# Shaping a nanobody against a cyanobacterial anti-sigma factor

The target is an anti-sigma regulatory factor from Cyanophyceae: MPKHYHLSVNSDLNNLPKVLDWFQQLHPTRVAEQEWLECQIALAEGFTNAVSHAHQSLPPTTPIQLELGIELDHVEIRIWDQGPTFDLRQYLQHHPTFPSQDMGGGRGLLLINRIADNVQYRRIDNCQNCLSIVKYLSLNEPIH

The starting binder is a 112-residue nanobody: EVQLVESGGGLVQAGGSLRLSCVASGIGANLDYMAWYRQPPGNERDWVATIYDSLTLYADSVKGRFTVSRDNAKNTLYLQMNSLEPEDTATYYCWDGEYDIWGQGTLVTVSS

Modelled complex:
Amino acid sequence: MPKHYHLSVNSDLNNLPKVLDWFQQLHPTRVAEQEWLECQIALAEGFTNAVSHAHQSLPPTTPIQLELGIELDHVEIRIWDQGPTFDLRQYLQHHPTFPSQDMGGGRGLLLINRIADNVQYRRIDNCQNCLSIVKYLSLNEPIH
Amino acid sequence: EVQLVESGGGLVQAGGSLRLSCVASGIGANLDYMAWYRQPPGNERDWVATIYDSLTLYADSVKGRFTVSRDNAKNTLYLQMNSLEPEDTATYYCWDGEYDIWGQGTLVTVSS
């Protein structure tokens, strides 16, 4: 059965430890610690992007919604922000290789793209964007 | 481009200690997301420890014996290895997780 979890926090980097603690407490025992850490890193970078870039001009009380879907063979992390639209696909195409020192918040998006099996950033309803991060898991048991 | 150079490997008796160093250099070098891996002779590379921002994580086989740390002023990542066992014999590699770059490795041999 898929499991789904949700957390809402204000747009404040001081909430990053709370976000990471929430994610770590949901770690399924069948997922290797290193794989879960990679997902946790992607979450950290995505949350930081939402606070520092997407919500740059918004009040810090503007909420960021976090969702975690845990399936047998993959996890999906969704990070909802209320910022302006951004074309992630175009950004990644123009920055496909080794980042330079002029990559402020964009550095994190490149790292997410390298960690994840699928990354999408979609404008949903003129009010919100959703960053979707999908990571397939290595199985610890022979489940095929 | 970023480069990593490991040092501090050598021969040590079981129960002994070593400290490995990994110096990061080049434009854009930082220690925000780093790890240690090891490759025992004739085997695949195994994960040992990771440091990401303030988070540290260790493989079960080294918990309590190994400690990862860094000195950002020197751009140097460390691996303190205590209570070494012959099974810890391997070439140890530093990895930069931000750039996906490996060092050349430093050999650790633990004799019984």

The site combines a helical surface, including target Leu37, Ile41, Glu45, Arg107, Leu111 and Arg114, with a loop from target Phe98 to Gln101. Numbering runs sequentially along each chain, without an antibody scheme. All structures and binding effects here are computed, not measured. Each step mutates the parent, the best design so far.

## The CDRs against the helices

Does Leu55Phe+Glu98Trp bind the target better or worse than the starting design?

Better; predicted binding improves. In CDR3, Glu98 forms a salt bridge with target Arg107, whereas Trp98 lies against target Glu45, Arg107, Gly108 and Leu111. In CDR2, Phe55 rests on target Leu20, which Leu55 only grazes. Broader packing plausibly outweighs losing the salt bridge and binder Asp100's contact with target Arg114, though neither mutation is tested alone. Both carry forward.

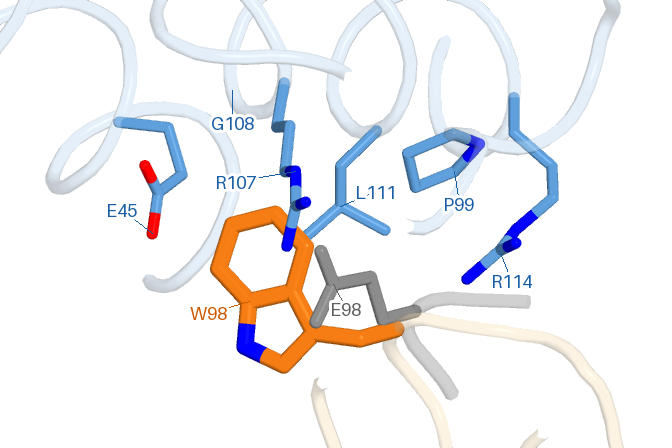
Glu98Trp is shown with the old side chain gray, the new one orange, and target residues, including Glu45, Arg107 and Leu111, blue. Each close-up shows one of several predicted models, with close polar atoms joined by dashes; the description keeps to bonds found in a majority of the models.

Does Ile27Phe+Tyr33Phe help, hurt or make no difference?

It hurts predicted binding. In CDR1, Phe27 meets target Gln101 more fully than Ile27 does, and Phe33 keeps the tyrosine's packing against target Ile41 and Leu111. These contacts do not explain the loss. The parent stays.

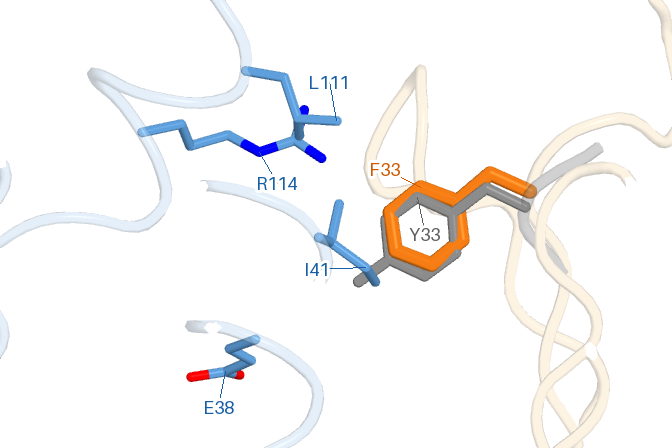
Tyr33Phe is shown beside target Glu38, Ile41, Leu111 and Arg114.

Is Gly97Trp+Trp98Asn predicted to improve on the parent?

No, it is a large setback and is dropped. In the parent's CDR3, Gly97 makes a backbone hydrogen bond to target Arg114, and Trp98 covers the patch around target Leu111. The variant cannot be placed reliably. Moving the bulk one position earlier may both crowd the backbone and uncover that patch.

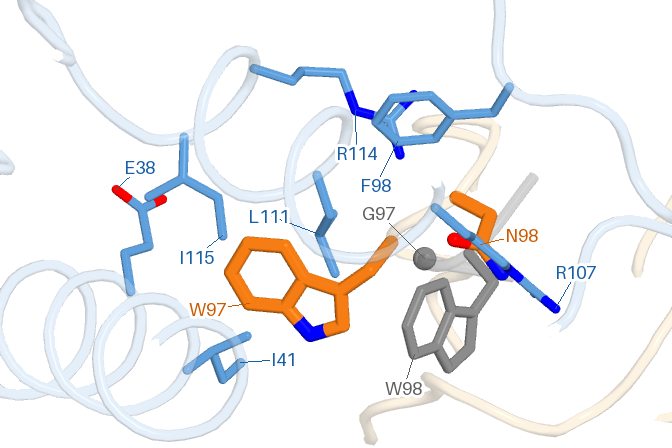
Gly97Trp+Trp98Asn is shown near target Ile41, Arg107, Leu111 and Arg114.

Would Tyr33Thr+Asp100Trp bind better or worse than the parent?

Far worse; predicted binding drops sharply, and the parent stays. Binder Tyr33 normally leans on target Ile41 and Leu111, while Asp100 in CDR3 touches target Phe98. No dependable complex emerges for the variant. Threonine may be too short to replace the ring, or tryptophan too large for its spot.

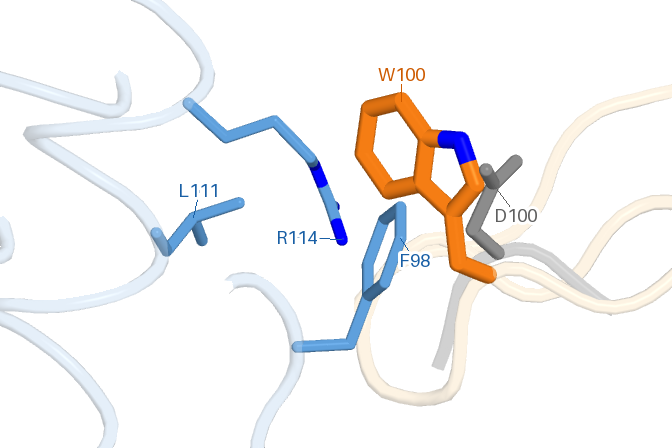
Asp100Trp is laid onto the parent's pose beside target Phe98, Leu111 and Arg114.

## CDR2 near target Glu45

How does Tyr52His+Tyr99Arg rate: helpful, harmful or neutral?

Harmful to predicted binding, so it is not kept. Binder Tyr52 sits against target Ile41 and Ala44 and hydrogen-bonds to target Glu45. The variant docks differently, with His52 keeping that bond but packing against target Glu45 and Leu111. In CDR3, Tyr99's hydrogen bond to target Arg107 gives way to Arg99's faint contact with target Phe98. Either change could be responsible.

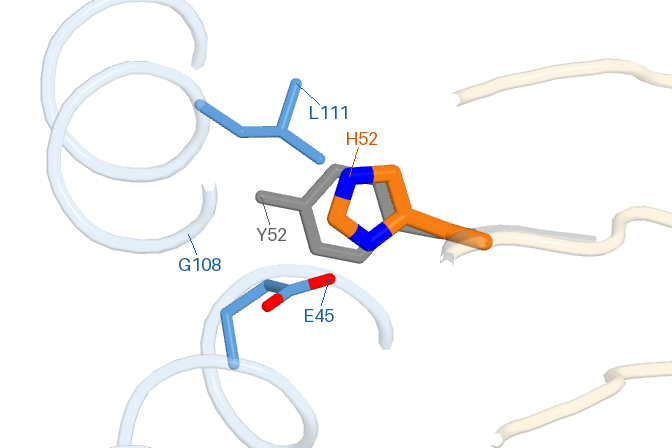
Tyr52His is shown with target Glu45, Gly108 and Leu111, the parent laid onto the new pose.

Should we expect Tyr52Phe+Tyr58Leu to be an improvement?

No, it is predicted to be much worse, and the parent stays. Binder Phe52 lacks the hydroxyl for bonding to target Glu45, a plausible cost. Binder Tyr58 only brushes target Glu33, but it might support CDR2's shape. Without a trustworthy pose for the variant, both ideas remain conjecture.

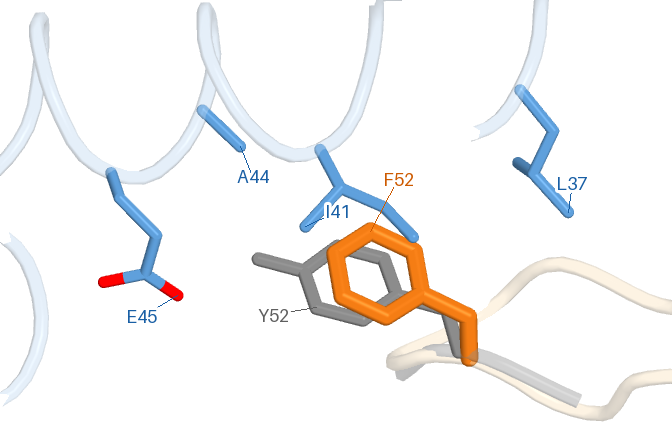
Tyr52Phe is laid onto the parent's pose beside target Leu37, Ile41, Ala44 and Glu45.

## Around target Arg107

Does Asn30Asp+Asp53Lys bind better or worse than the parent?

Better; modelled binding improves. Neither original residue has a steady target contact. Now Asp30 in CDR1 forms a salt bridge with target Arg107, Lys53 in CDR2 just reaches target Glu45, and binder Tyr99 gains packing against target Pro99. Both new charges face opposite ones, suggesting a better electrostatic match. The pair carries forward.

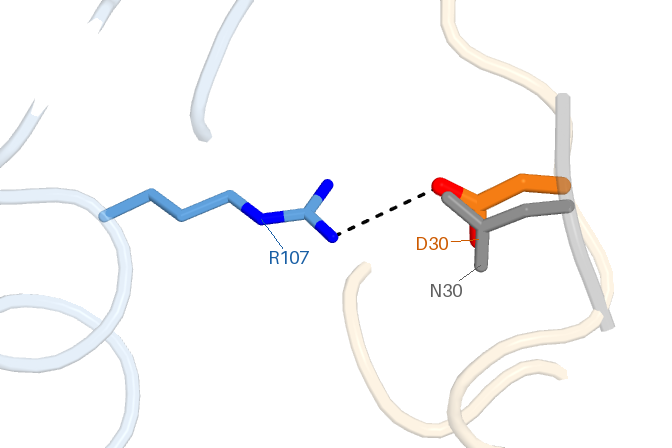
Asn30Asp is shown beside target Arg107.

Is Leu57Ile+Trp98Phe helpful, harmful or neutral?

It helps predicted binding. In CDR2, Leu57 touches target Leu37, while Ile57 also reaches target Glu33 and Gln34. Binder Phe98 gives up target Gly108 but retains the tryptophan's other packing and its backbone hydrogen bond to target Arg114, so the smaller ring appears sufficient.

Elsewhere, binder Glu1 and Val2 gain backbone hydrogen bonds to target Gln101. Binder Asp32 loses its salt bridge with target Arg107 and nears the like-charged target Glu45. Binder Tyr37 loses a hydrogen bond to target Gln34, and binder Asp60 escapes the like charge of target Glu33. The gain cannot be assigned to one change, and both mutations are kept.

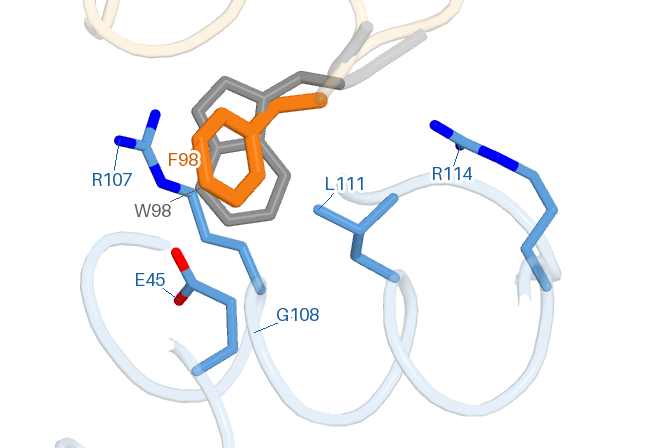
Trp98Phe is shown among target Glu45, Arg107, Gly108, Leu111 and Arg114.

Is Tyr52Arg+Phe98Tyr predicted to be an advance?

No, it falls far behind and is discarded. The variant has no reliable placement. Binder Arg52 could in principle pair with target Glu45, but it puts a flexible, charged chain where a ring meets nonpolar target Ile41 and Ala44. The added hydroxyl at binder position 98 cannot be judged separately.

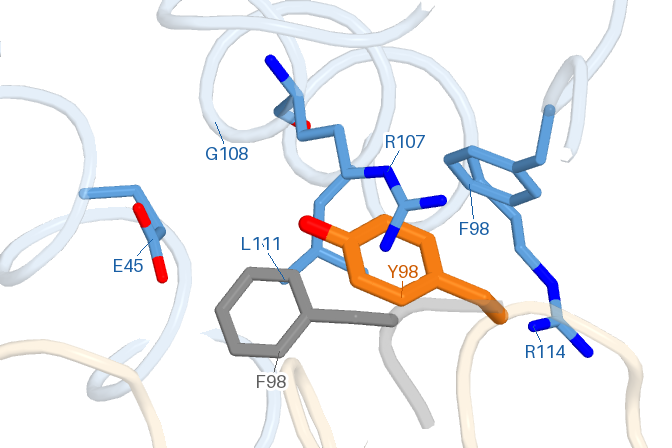
Phe98Tyr is shown near target Glu45, Arg107, Leu111 and Arg114.

Would Gly97Asn+Phe98Leu strengthen or weaken binding?

Predicted binding weakens greatly, so the parent stays. Binder Asn97 keeps the backbone hydrogen bond to target Arg114 and adds another bond to it. Binder Leu98, however, retains only target Arg107 among the ring's partners. The binder's N-terminal bonds to target Gln101 also vanish, as does binder Asp100's contact with target Phe98. The added bond apparently cannot repay these losses.

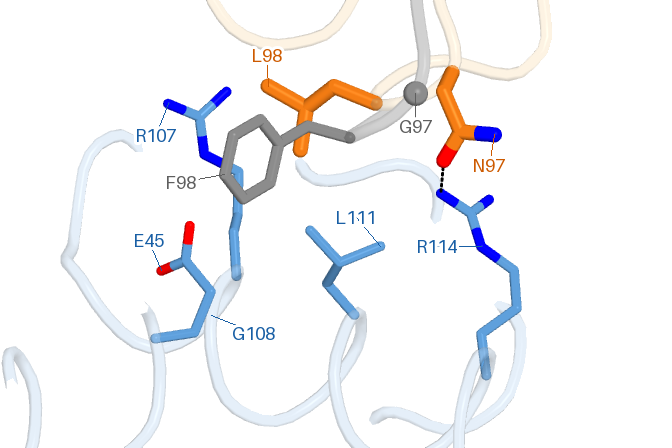
Gly97Asn+Phe98Leu is shown with target Glu45, Arg107, Leu111 and Arg114.

Does Gly97Glu+Phe98Asp help, hurt or change nothing?

It hurts predicted binding badly and is dropped. Acids might seem suited to target Arg107 and Arg114, yet no credible complex results. Binder Asp98 removes the ring covering target Leu111 and could repel target Glu45, while binder Glu97 may crowd the glycine's site.

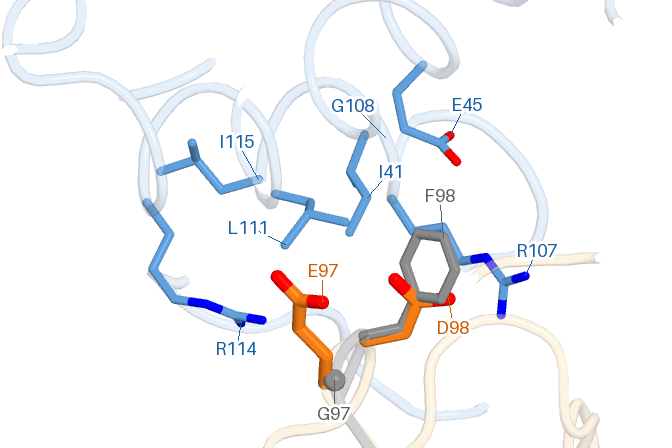
Gly97Glu+Phe98Asp is laid onto the parent's pose near target Glu45, Arg107, Leu111 and Arg114.

## The nonpolar helix face and the neighboring loop

Is Thr50Phe+Tyr52Met expected to improve on the parent?

No, it is a large predicted setback, and the parent stands. In its CDR2, Thr50 contacts target Leu37 and Tyr52 spans target Ile41, Ala44 and Glu45. The variant's placement is uncertain. Phenylalanine may overfill the threonine's space, and methionine offers neither the tyrosine's ring nor its hydroxyl.

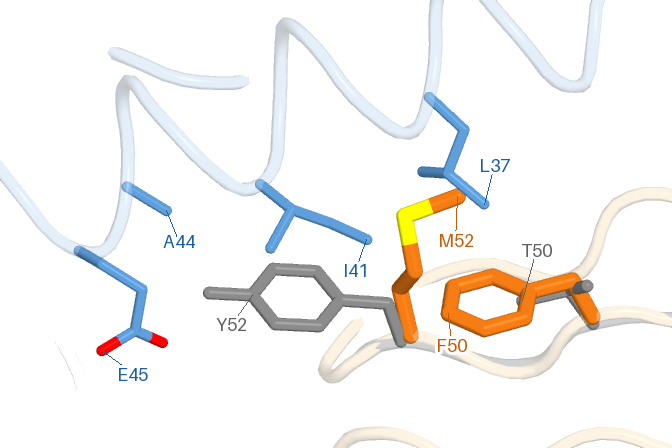
Thr50Phe+Tyr52Met is laid onto the parent's pose beside target Leu37, Ile41, Ala44 and Glu45.

Does Tyr33Glu+Lys53Arg bind better or worse?

Far worse in the prediction, so it is not kept. In the parent, Tyr33 covers target Ile41 and Leu111, and Lys53 rests against target Leu16. The variant yields no convincing pose. A carboxylate on that nonpolar patch seems the likelier problem, since arginine preserves the lysine's charge, but neither mutation is isolated.

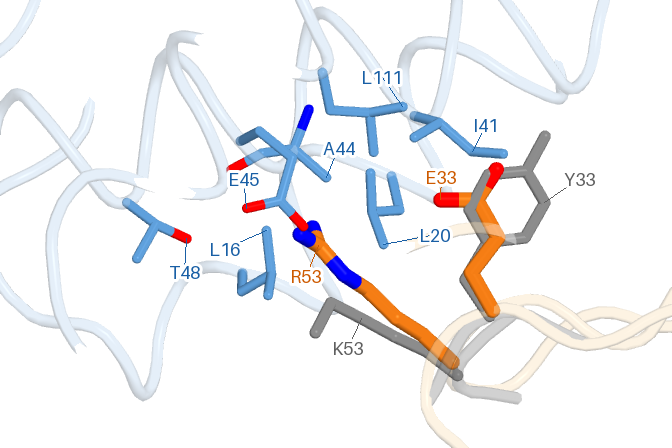
Tyr33Glu+Lys53Arg is laid onto the parent's pose near target Leu16, Ile41, Glu45 and Leu111.

How does Ile27Gln+Asp30Tyr rate against the parent?

It hurts predicted binding severely and is dropped. Binder Tyr30 trades the salt bridge with target Arg107 for packing against it and a hydrogen bond to target Gln101's backbone. Binder position 27 shifts its glancing contact from target Gln101 to Ser100. Binder Asp32 and Tyr37 regain their earlier bonds, but the N-terminal bonds to target Gln101 disappear. Losing these and binder Asp30's charge may outweigh the gains.

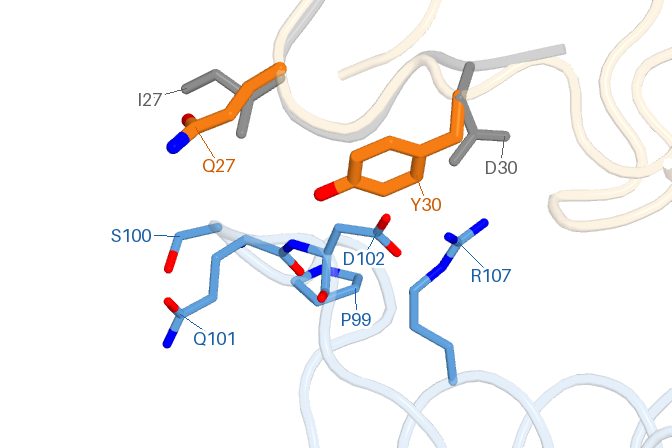
Ile27Gln+Asp30Tyr is shown with target Ser100, Gln101 and Arg107, the parent laid onto the new pose.

Is Tyr52Leu+Ile101Asn predicted to be an improvement?

No, it is much worse, and the parent stays. The pose shifts, and binder Leu52 nestles among target Leu20, Leu37, Gln40 and Ile41, leaving binder Tyr33 to hydrogen-bond with target Glu45. In CDR3, Asn101 loses the isoleucine's light touch on target Gln101, and the N-terminal bonds go too. Nonpolar packing alone may not hold the parent's orientation.

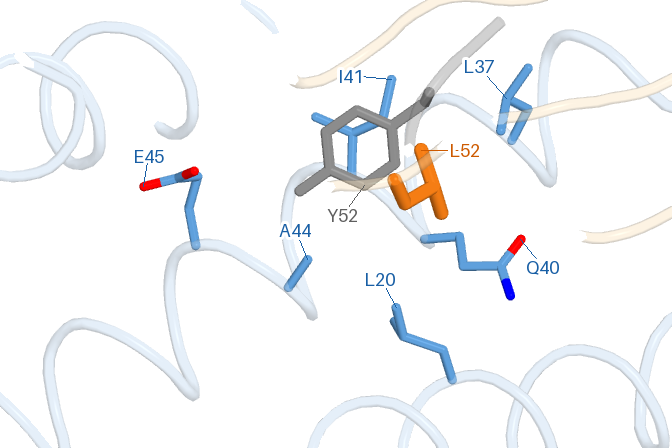
Tyr52Leu is shown among target Leu20, Leu37, Gln40, Ile41 and Glu45.

## The whole interface

The best design carries Asn30Asp+Asp53Lys+Leu55Phe+Leu57Ile+Glu98Phe and is predicted to bind far better than the start, with a confidently modelled interface.

Its sequence is: EVQLVESGGGLVQAGGSLRLSCVASGIGADLDYMAWYRQPPGNERDWVATIYKSFTIYADSVKGRFTVSRDNAKNTLYLQMNSLEPEDTATYYCWDGFYDIWGQGTLVTVSS

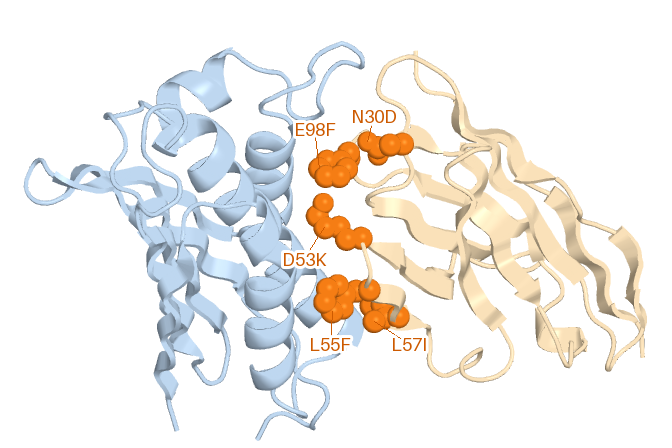
The final complex shows the target pale blue, the binder pale orange, and side chains that differ from the start as orange spheres.

The predictions favor an aromatic core on the binder: Tyr33 over target Ile41 and Leu111, Tyr52 packing on the helix while bonding to target Glu45, and Phe98 against target Glu45, Arg107 and Leu111. Around it, they favor an acid at binder position 30 for target Arg107, lysine at binder position 53, and nonpolar binder Phe55 and Ile57 for target Leu20 and Leu37.

They argue against replacing either core tyrosine, enlarging binder Thr50 or Gly97, and putting a nonaromatic residue at binder position 98. Because every step pairs two mutations, each preference is an inference. Together they suggest keeping the rings in place and adding complementary charge at the edge.